# Substitutions in an antibody Fv against ribosomal protein bS16

The target was small ribosomal subunit protein bS16 from the Patescibacteria group.

Target sequence: MSASIRLSMMGKKKQPIFRIVVSETRYKRDGRPAAILGTYNPNITPPKLSLDKEAFEKWVKRGAIISDGLRKILPASPKRGEPEKNI

Starting Fv (numbered sequentially along each chain; H: marks heavy-chain and L: light-chain residues, and target residues have no prefix): VH: QVQLLESGGKLVKPGGSLRLSCAASGFTFSDKEMIWIRQAPGKGLEWISYINDDGSTTIYADSLMGRFTISRDNAKNSLYLQMNSLRTEDTAVYYCARETSILYTNGLEFLIAKHWGQGTLVTVSS VL: DIVMTQSPLSLPVTPGEPASISCRSSQSLLDKYGVNRLEWYLQKPGQSPQLLIYLGDNRNSGVPDRFSGSGSGTDFTLKISRVEAEDAGVYYCMQALQFPRTFGGGTKVEIK

A model of the two together, with the target as the first chain:
């Protein structure tokens, strides 16, 4: 089985809001993805990204291929957003 | 599959001590920050403690000051909560939970508690 | 500590009808990046809590899109557009801005 991680447009309203999904390239039954890992909204500034990084990395380890569209939106060097809590 | 399994909950008398364990599997435990949460019977959730990945940072709810100690053994994939000087108000189901990374807007990374154990019941009664 | 106040305490709902749960914090939950550090959890009867919403308005994977989070700063709302029987349980908000983390008191949603 091969799988890909890609952007999937939500709804058919031609709104460019996407889910980040895992799909099996061999079988696309009913269009349901194998997993939904996050969302991407390019319509706002800055573009809104939310991705379950652990689930994403697990699928890549299982051989899932990252689509070119997704690769272009992923940050190269993520920064920790957690505030310092030891005051 | 991520699994967290708490154990060690039992009936203890006030003033007693008890150590809870949380066995982790299905992920690289040493990379993950961990928390304890409790819930008294019929009551809401209470966050109680946090430990970072290597155990160098621990944080406790103010109400527990000095009585509980969170620790971890990364070689055994285990999280612990040592509870001393137990009181009747410590009666609760105790949950362990694991933080998961979310990649967010502007390349920010956040941690959320996505994975929880089933809980273990501690009863403190005369 | 940041105090989290939920309302209502109990919310009976007819299946198929909307539900709305309020959470108010004693101080703003916007962090230095402008991100609302607010989470919503559901605890179904006899189960462990499960994460529904993080960072104010983001659904956790596997959470149906009938659940939505909104609000900013000190006032937050969880909405269920059409309640189903499986949505029964106790809903908690939690601030994730600072330690110690603190939960709201809970809202019990009952299906009539």

All structures and outcomes here come from prediction, and no affinity was measured.

## L:Y33->D

Following L:Y33->D, the binder was predicted to bind about as tightly as the starting design, which remained the reference. The CDR-L1 tyrosine had rested against target G81, whereas aspartate only grazed K79. Nearby, L:L97 gained a backbone hydrogen bond with E84 and L:F99 reached P83, while H:L111 left E82. The ring seemed dispensable, or its loss was offset.

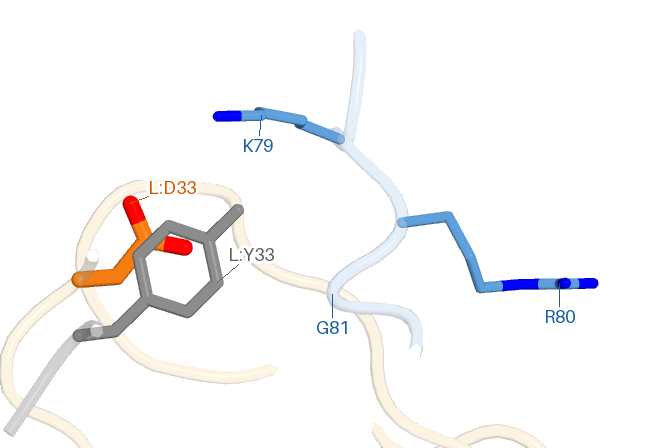
L:Y33->D near target K79, R80 and G81, with the old side chain gray, the new one orange and target residues blue. In every panel, a dashed line is a polar contact in that particular model; the text counts only contacts that most of the models share.

## H:L108->Y

H:L108->Y greatly weakened predicted binding. The CDR-H3 leucine had made only glancing contact with K79 and G81, yet the tyrosine variant could not be placed reliably on the target. The larger ring may have disturbed the shape of CDR-H3, though such light contacts did not explain the loss.

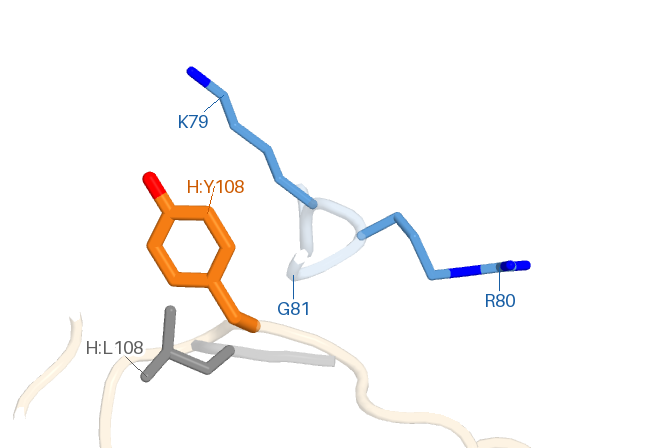
H:L108->Y near target K79, R80 and G81.

## H:L103->F and L:F99->I

The predicted binding call for H:L103->F with L:F99->I was a large loss. H:L103, in CDR-H3, had nestled among L49, L51, P75 and P78 while pairing its backbone with L51. L:F99, in CDR-L3, had lain against K85. The variant yielded no dependable complex. Crowding of the hydrophobic site was plausible, but the two substitutions could not be separated.

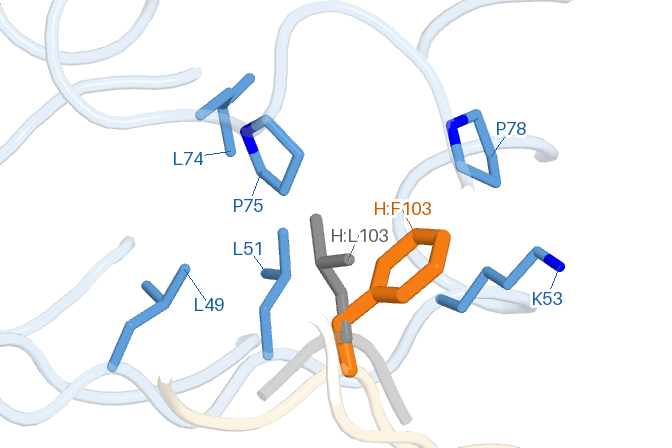
H:L103->F among target L49, L51, K53, L74, P75 and P78.

## L:R37->Y

Following L:R37->Y, the binder was expected to bind far less tightly. This CDR-L1 arginine had formed a salt bridge with E82, which neutral tyrosine cannot reproduce, and the variant's position on the target was uncertain. The acidic stretch of the target's C-terminal loop probably needed a positive partner here.

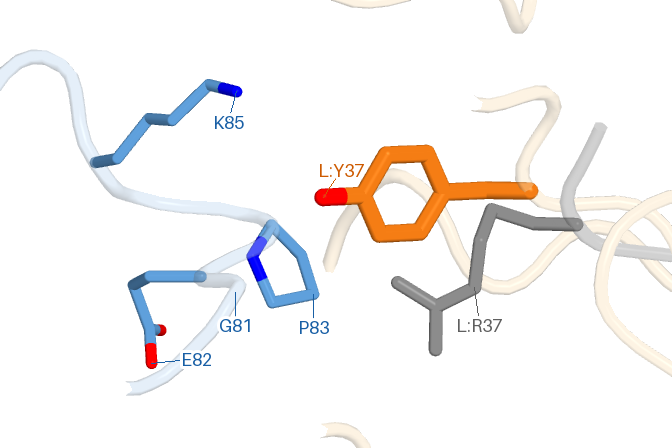
L:R37->Y near target G81, E82, P83 and K85.

## H:L103->Y

H:L103->Y on its own weakened predicted binding and left the binding mode unresolved. Tyrosine would bring a rigid ring and a polar hydroxyl into the site lined by L49, L51, P75 and P78. Both variants with an aromatic residue here fared worse, suggesting that the site was better sized for leucine.

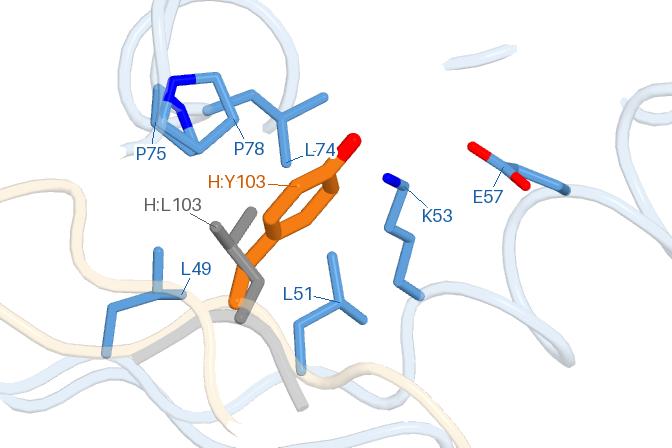
H:L103->Y among target L49, L51, K53, E57, L74, P75 and P78.

## H:A113->I

The predicted binding call for H:A113->I was a gain, and this variant became the reference. Neither residue at this CDR-H3 position touched the target consistently. Elsewhere, H:K32 gained a salt bridge with E54, L:L97 a backbone hydrogen bond with E84 and L:F99 a contact with P83, while H:L111 lost its contact with E82. The effect was presumably indirect, perhaps because the larger side chain supported the base of the loop.

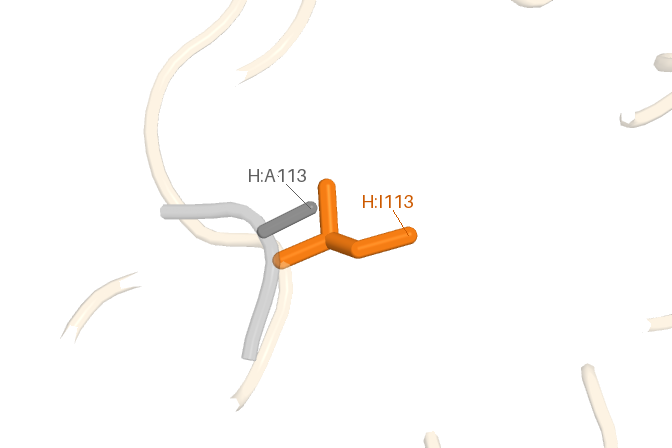
Close-up of H:A113->I, with no target residue near enough to be drawn.

## H:T105->Y and L:D57->T

Following H:T105->Y and L:D57->T, the binder was predicted to bind much less tightly. H:T105, in CDR-H3, had contacted P46 and K48 and hydrogen-bonded to the L49 backbone through both main chain and side chain. L:D57, in CDR-L2, had formed a salt bridge with K48. No trustworthy complex emerged, and either substitution could have loosened the hold on this target strand.

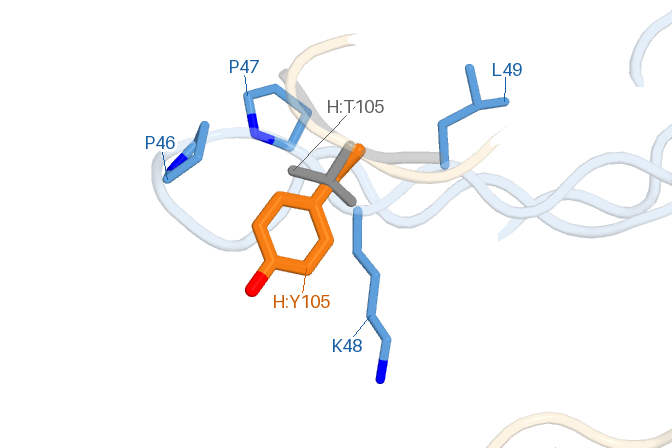
H:T105->Y near target P46, P47, K48 and L49.

## H:K32->Y

H:K32->Y left predicted binding about the same, and the reference was kept. The CDR-H1 lysine's salt bridge with E54 gave way to a faint tyrosine contact. L:R37 gained a hydrogen bond to the G81 backbone, and L:Y33 lost contact with K79. The lysine may have been redundant because H:R98 also offered E54 a positive charge.

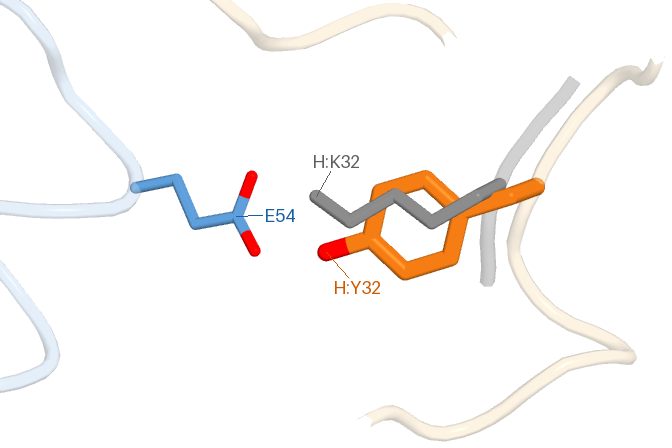
H:K32->Y beside target E54.

## L:F99->K

The predicted binding call for L:F99->K was a gain, making this the new reference. Phenylalanine had lain against P83, with backbone hydrogen bonds to E84 and N86, whereas lysine only brushed P83 and N86. H:Y50 gained a hydrogen bond to the E84 backbone, H:I59 met N86 and L:R37 bridged to E82, while L:L97 lost its bond to E84. The added positive charge may have suited a segment carrying E82 and E84, although lysine's own contacts were slight.

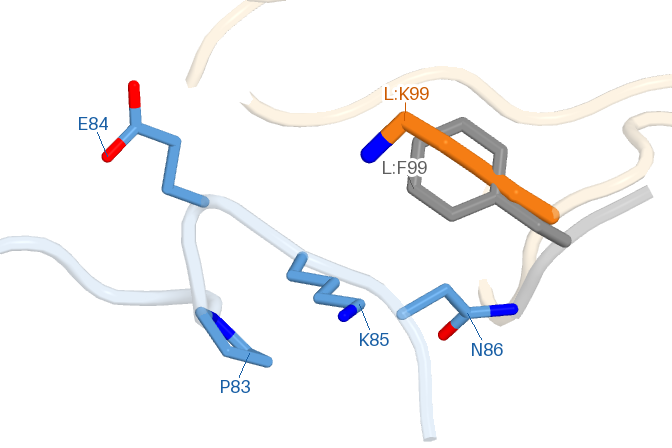
L:F99->K near target P83, E84, K85 and N86.

## H:L111->P

Following H:L111->P, the binder was predicted to bind more tightly, and the substitution was carried forward. The CDR-H3 leucine had leaned on R80, while proline lightly touched E82. H:L108 now settled against K79 and H:E109 against P78, although the H:K32–E54 salt bridge and the recent H:Y50 and H:I59 contacts disappeared. Proline restricts backbone rotation and may have held the preceding residues in a shape fitting the target loop.

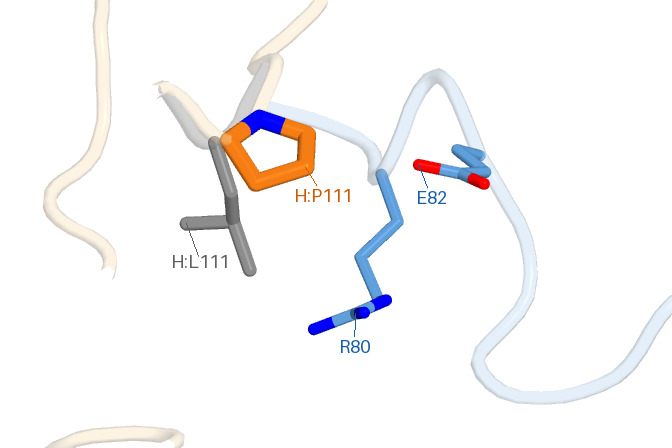
H:L111->P near target R80 and E82.

## H:N106->G

H:N106->G had little effect on predicted binding and was not retained. Glycine gave up the CDR-H3 asparagine's contact with P46, while H:I102 gained one with D52. The asparagine side chain apparently contributed little.

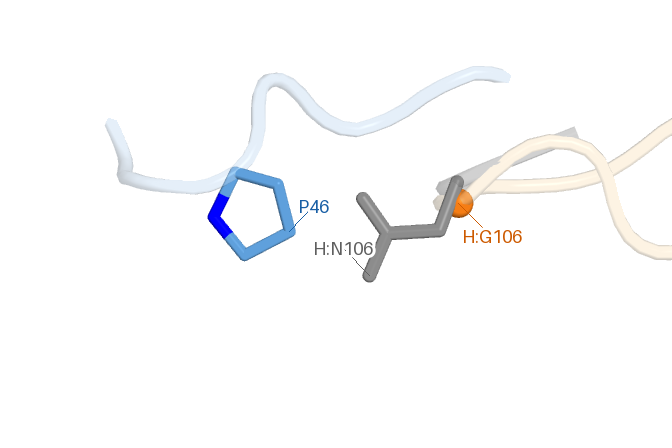
H:N106->G beside target P46.

## H:G26->F

The predicted binding call for H:G26->F was essentially no change, so the reference stood. The CDR-H1 glycine had skimmed K58, and phenylalanine found no lasting partner on the target, although H:I102 gained contacts with L51 and D52. At this edge of the interface, added hydrophobic bulk seemed to have nothing to cover.

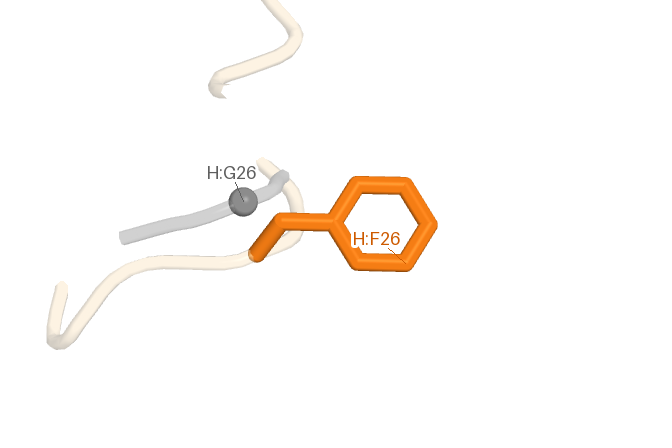
Close-up of H:G26->F, with no target residue near enough to be drawn.

## H:G107->D

Following H:G107->D, the binder was expected to bind far less tightly. This CDR-H3 position kept its backbone hydrogen bond with K79, and the new side chain pressed against P75. H:I102 gained contact with D52, but H:L103 lost L49, H:E109 stopped lying against K53, and L:K99 came near the like-charged R80. A side chain here probably displaced the loop from its seat.

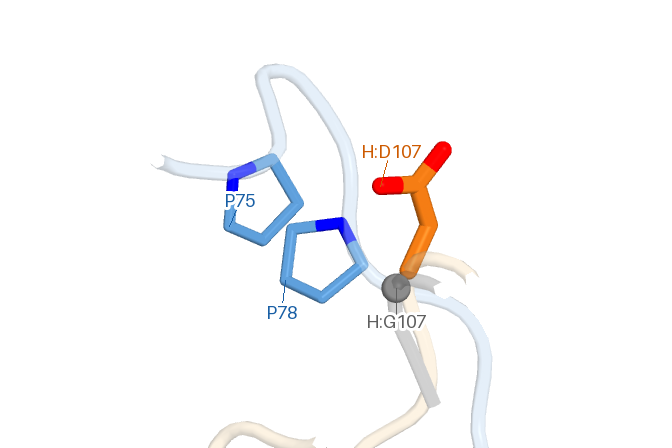
H:G107->D near target P75 and P78.

## H:E109->L

H:E109->L sharply weakened predicted binding. The CDR-H3 glutamate had formed a salt bridge with K53, lain against K53 and P78, and made backbone hydrogen bonds with K79 and G81. It thus linked the target's helix to its C-terminal loop. The leucine variant could not be docked with confidence, plausibly because a nonpolar side chain left K53 without its countercharge.

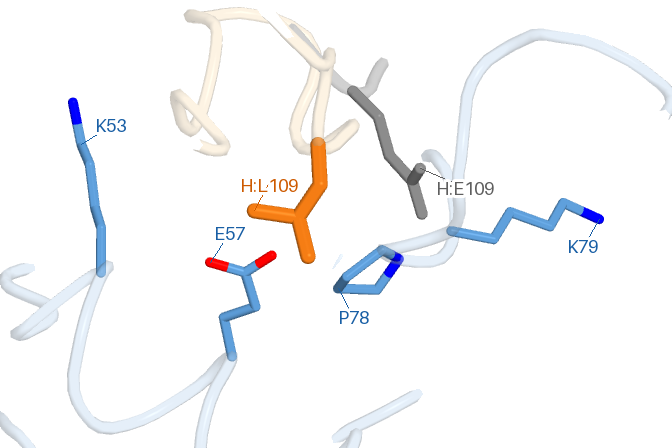
H:E109->L near target K53, E57, P78 and K79.

## H:T105->I

The predicted binding call for H:T105->I was a large loss. Isoleucine touched K48 but kept neither threonine's contact with P46 nor its hydrogen bonding to L49, and a new H:L108 contact with G81 did not compensate. Both side chains are beta-branched, but isoleucine is larger and lacks the hydroxyl. Together with the earlier tyrosine variant, this suggested that pairing with the strand depended on a small hydrogen-bonding residue.

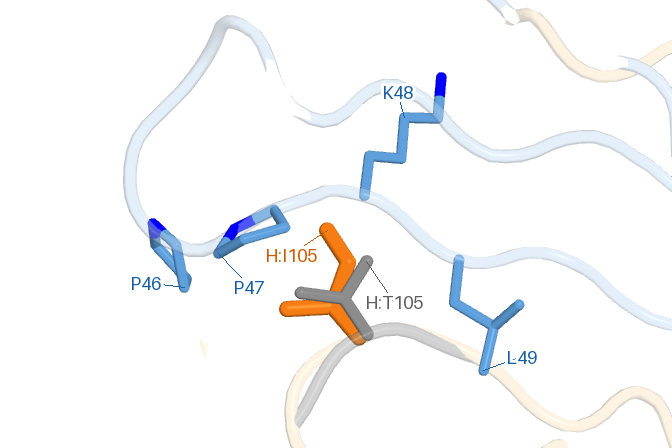
H:T105->I near target P46, P47, K48 and L49.

## H:R98->K and H:E99->T

Following H:R98->K and H:E99->T, the binder was predicted to bind more tightly, and both entered the reference. At the start of CDR-H3, lysine preserved arginine's salt bridge with E54, and threonine grazed E54 where glutamate had made no regular contact. H:K32 regained its bridge to E54, and the H:G26 backbone bonded to K58. H:T100 lost its hydrogen bond to E54, while an unfavorable approach between H:E33 and E84 disappeared. Removing a negative charge near E54 may have helped, but neither substitution was tested alone.

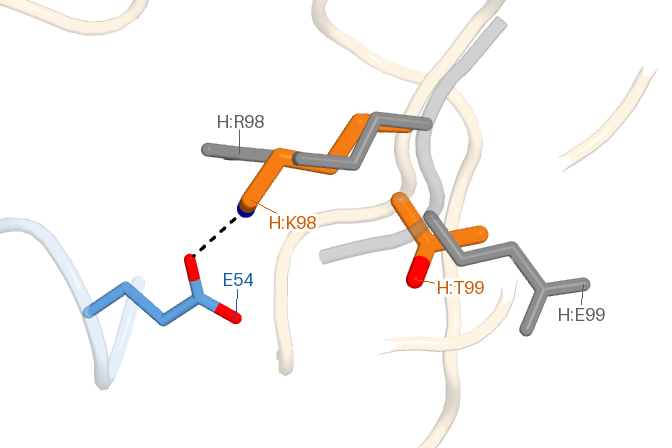
H:R98->K and H:E99->T beside target E54.

## H:G107->L

H:G107->L greatly weakened predicted binding. Like aspartate, leucine kept the backbone bond with K79 and pressed on P75, while H:L103 again lost L49. New contacts of H:L103 with K53 and H:I102 with L51 came with weaker engagement of E54 by H:K32 and H:S101, and H:E33 neared E84. Similar losses with charged and nonpolar residues pointed to a lack of room, or to a backbone shape that favors glycine.

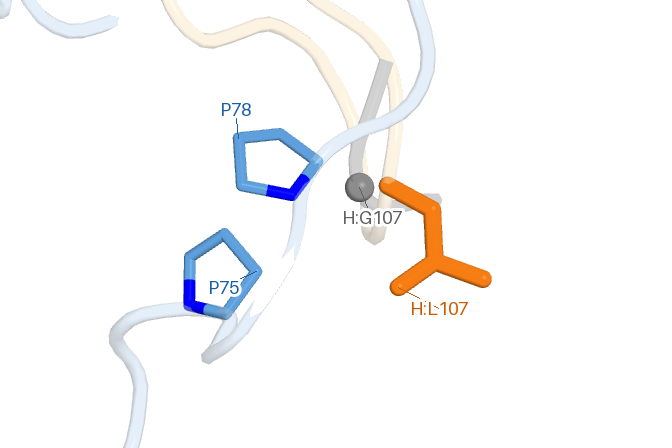
H:G107->L near target P75 and P78.

## H:I102->H

The predicted binding call for H:I102->H was a loss. Histidine lay against D52 as the CDR-H3 isoleucine had, so the position's own contacts did not explain the result. H:T100 shifted its packing from D52 to E54, H:S101 lost its backbone bond to E54, framework residue L:Y54 no longer rested on S50, and H:E33 approached E84. Replacing a branched side chain with a flat, polar ring may have unsettled the neighboring residues.

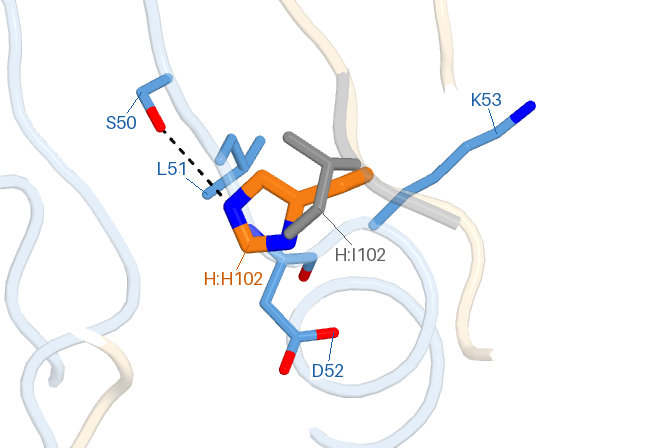
H:I102->H near target S50, L51, D52 and K53.

## Final design and what the target favors

The best design combined H:R98->K, H:E99->T, H:L111->P, H:A113->I and L:F99->K. Its interface was modelled with confidence, and it was predicted to bind far better than the starting Fv.

Final Fv: VH: QVQLLESGGKLVKPGGSLRLSCAASGFTFSDKEMIWIRQAPGKGLEWISYINDDGSTTIYADSLMGRFTISRDNAKNSLYLQMNSLRTEDTAVYYCAKTTSILYTNGLEFPIIKHWGQGTLVTVSS VL: DIVMTQSPLSLPVTPGEPASISCRSSQSLLDKYGVNRLEWYLQKPGQSPQLLIYLGDNRNSGVPDRFSGSGSGTDFTLKISRVEAEDAGVYYCMQALQKPRTFGGGTKVEIK

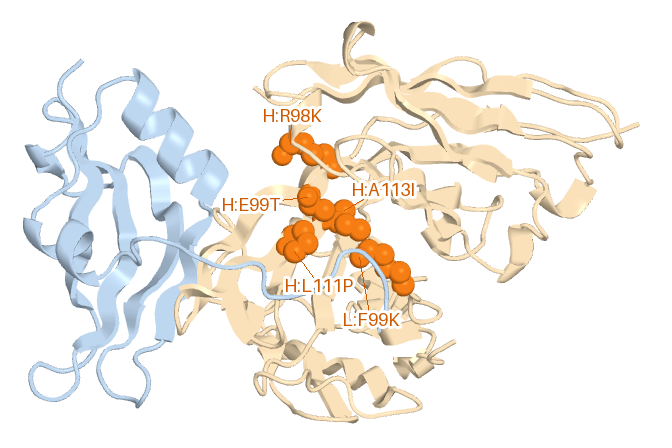
The final complex, with the target pale blue, the binder pale orange and the side chains that differ from the start shown as orange spheres.

In the predictions, CDR-H3 carried the interface, pairing its backbone with target L49, L51 and K53 on one side and K79 and G81 on the other. The predictions favored leucine at H:103 for the hydrophobic site formed by L49, L51, P75 and P78, threonine at H:105 for the L49 backbone, and glycine at H:107 beside P75. Isoleucine was preferred to histidine at H:102, and leucine to tyrosine at H:108.

Around this core, they favored complementary charges: glutamate at H:109 for K53, arginine at L:37 for E82, and lysine at L:99, which also bridged to E82 in the final model. Salt bridges from H:K98 to E54, H:K114 to D52, H:E33 to R80 and L:D57 to K48 were present too, but their individual worth was not isolated. Proline at H:111 and isoleucine at H:113 were favored, possibly for shaping the loop, while H:26, H:32, H:106 and L:33 tolerated the substitutions tried.

The changes to avoid, by these predictions, were aromatic rings at H:103 or H:108, a bulkier residue in place of H:T105, a side chain at H:107, and loss of the charge at H:109 or L:37.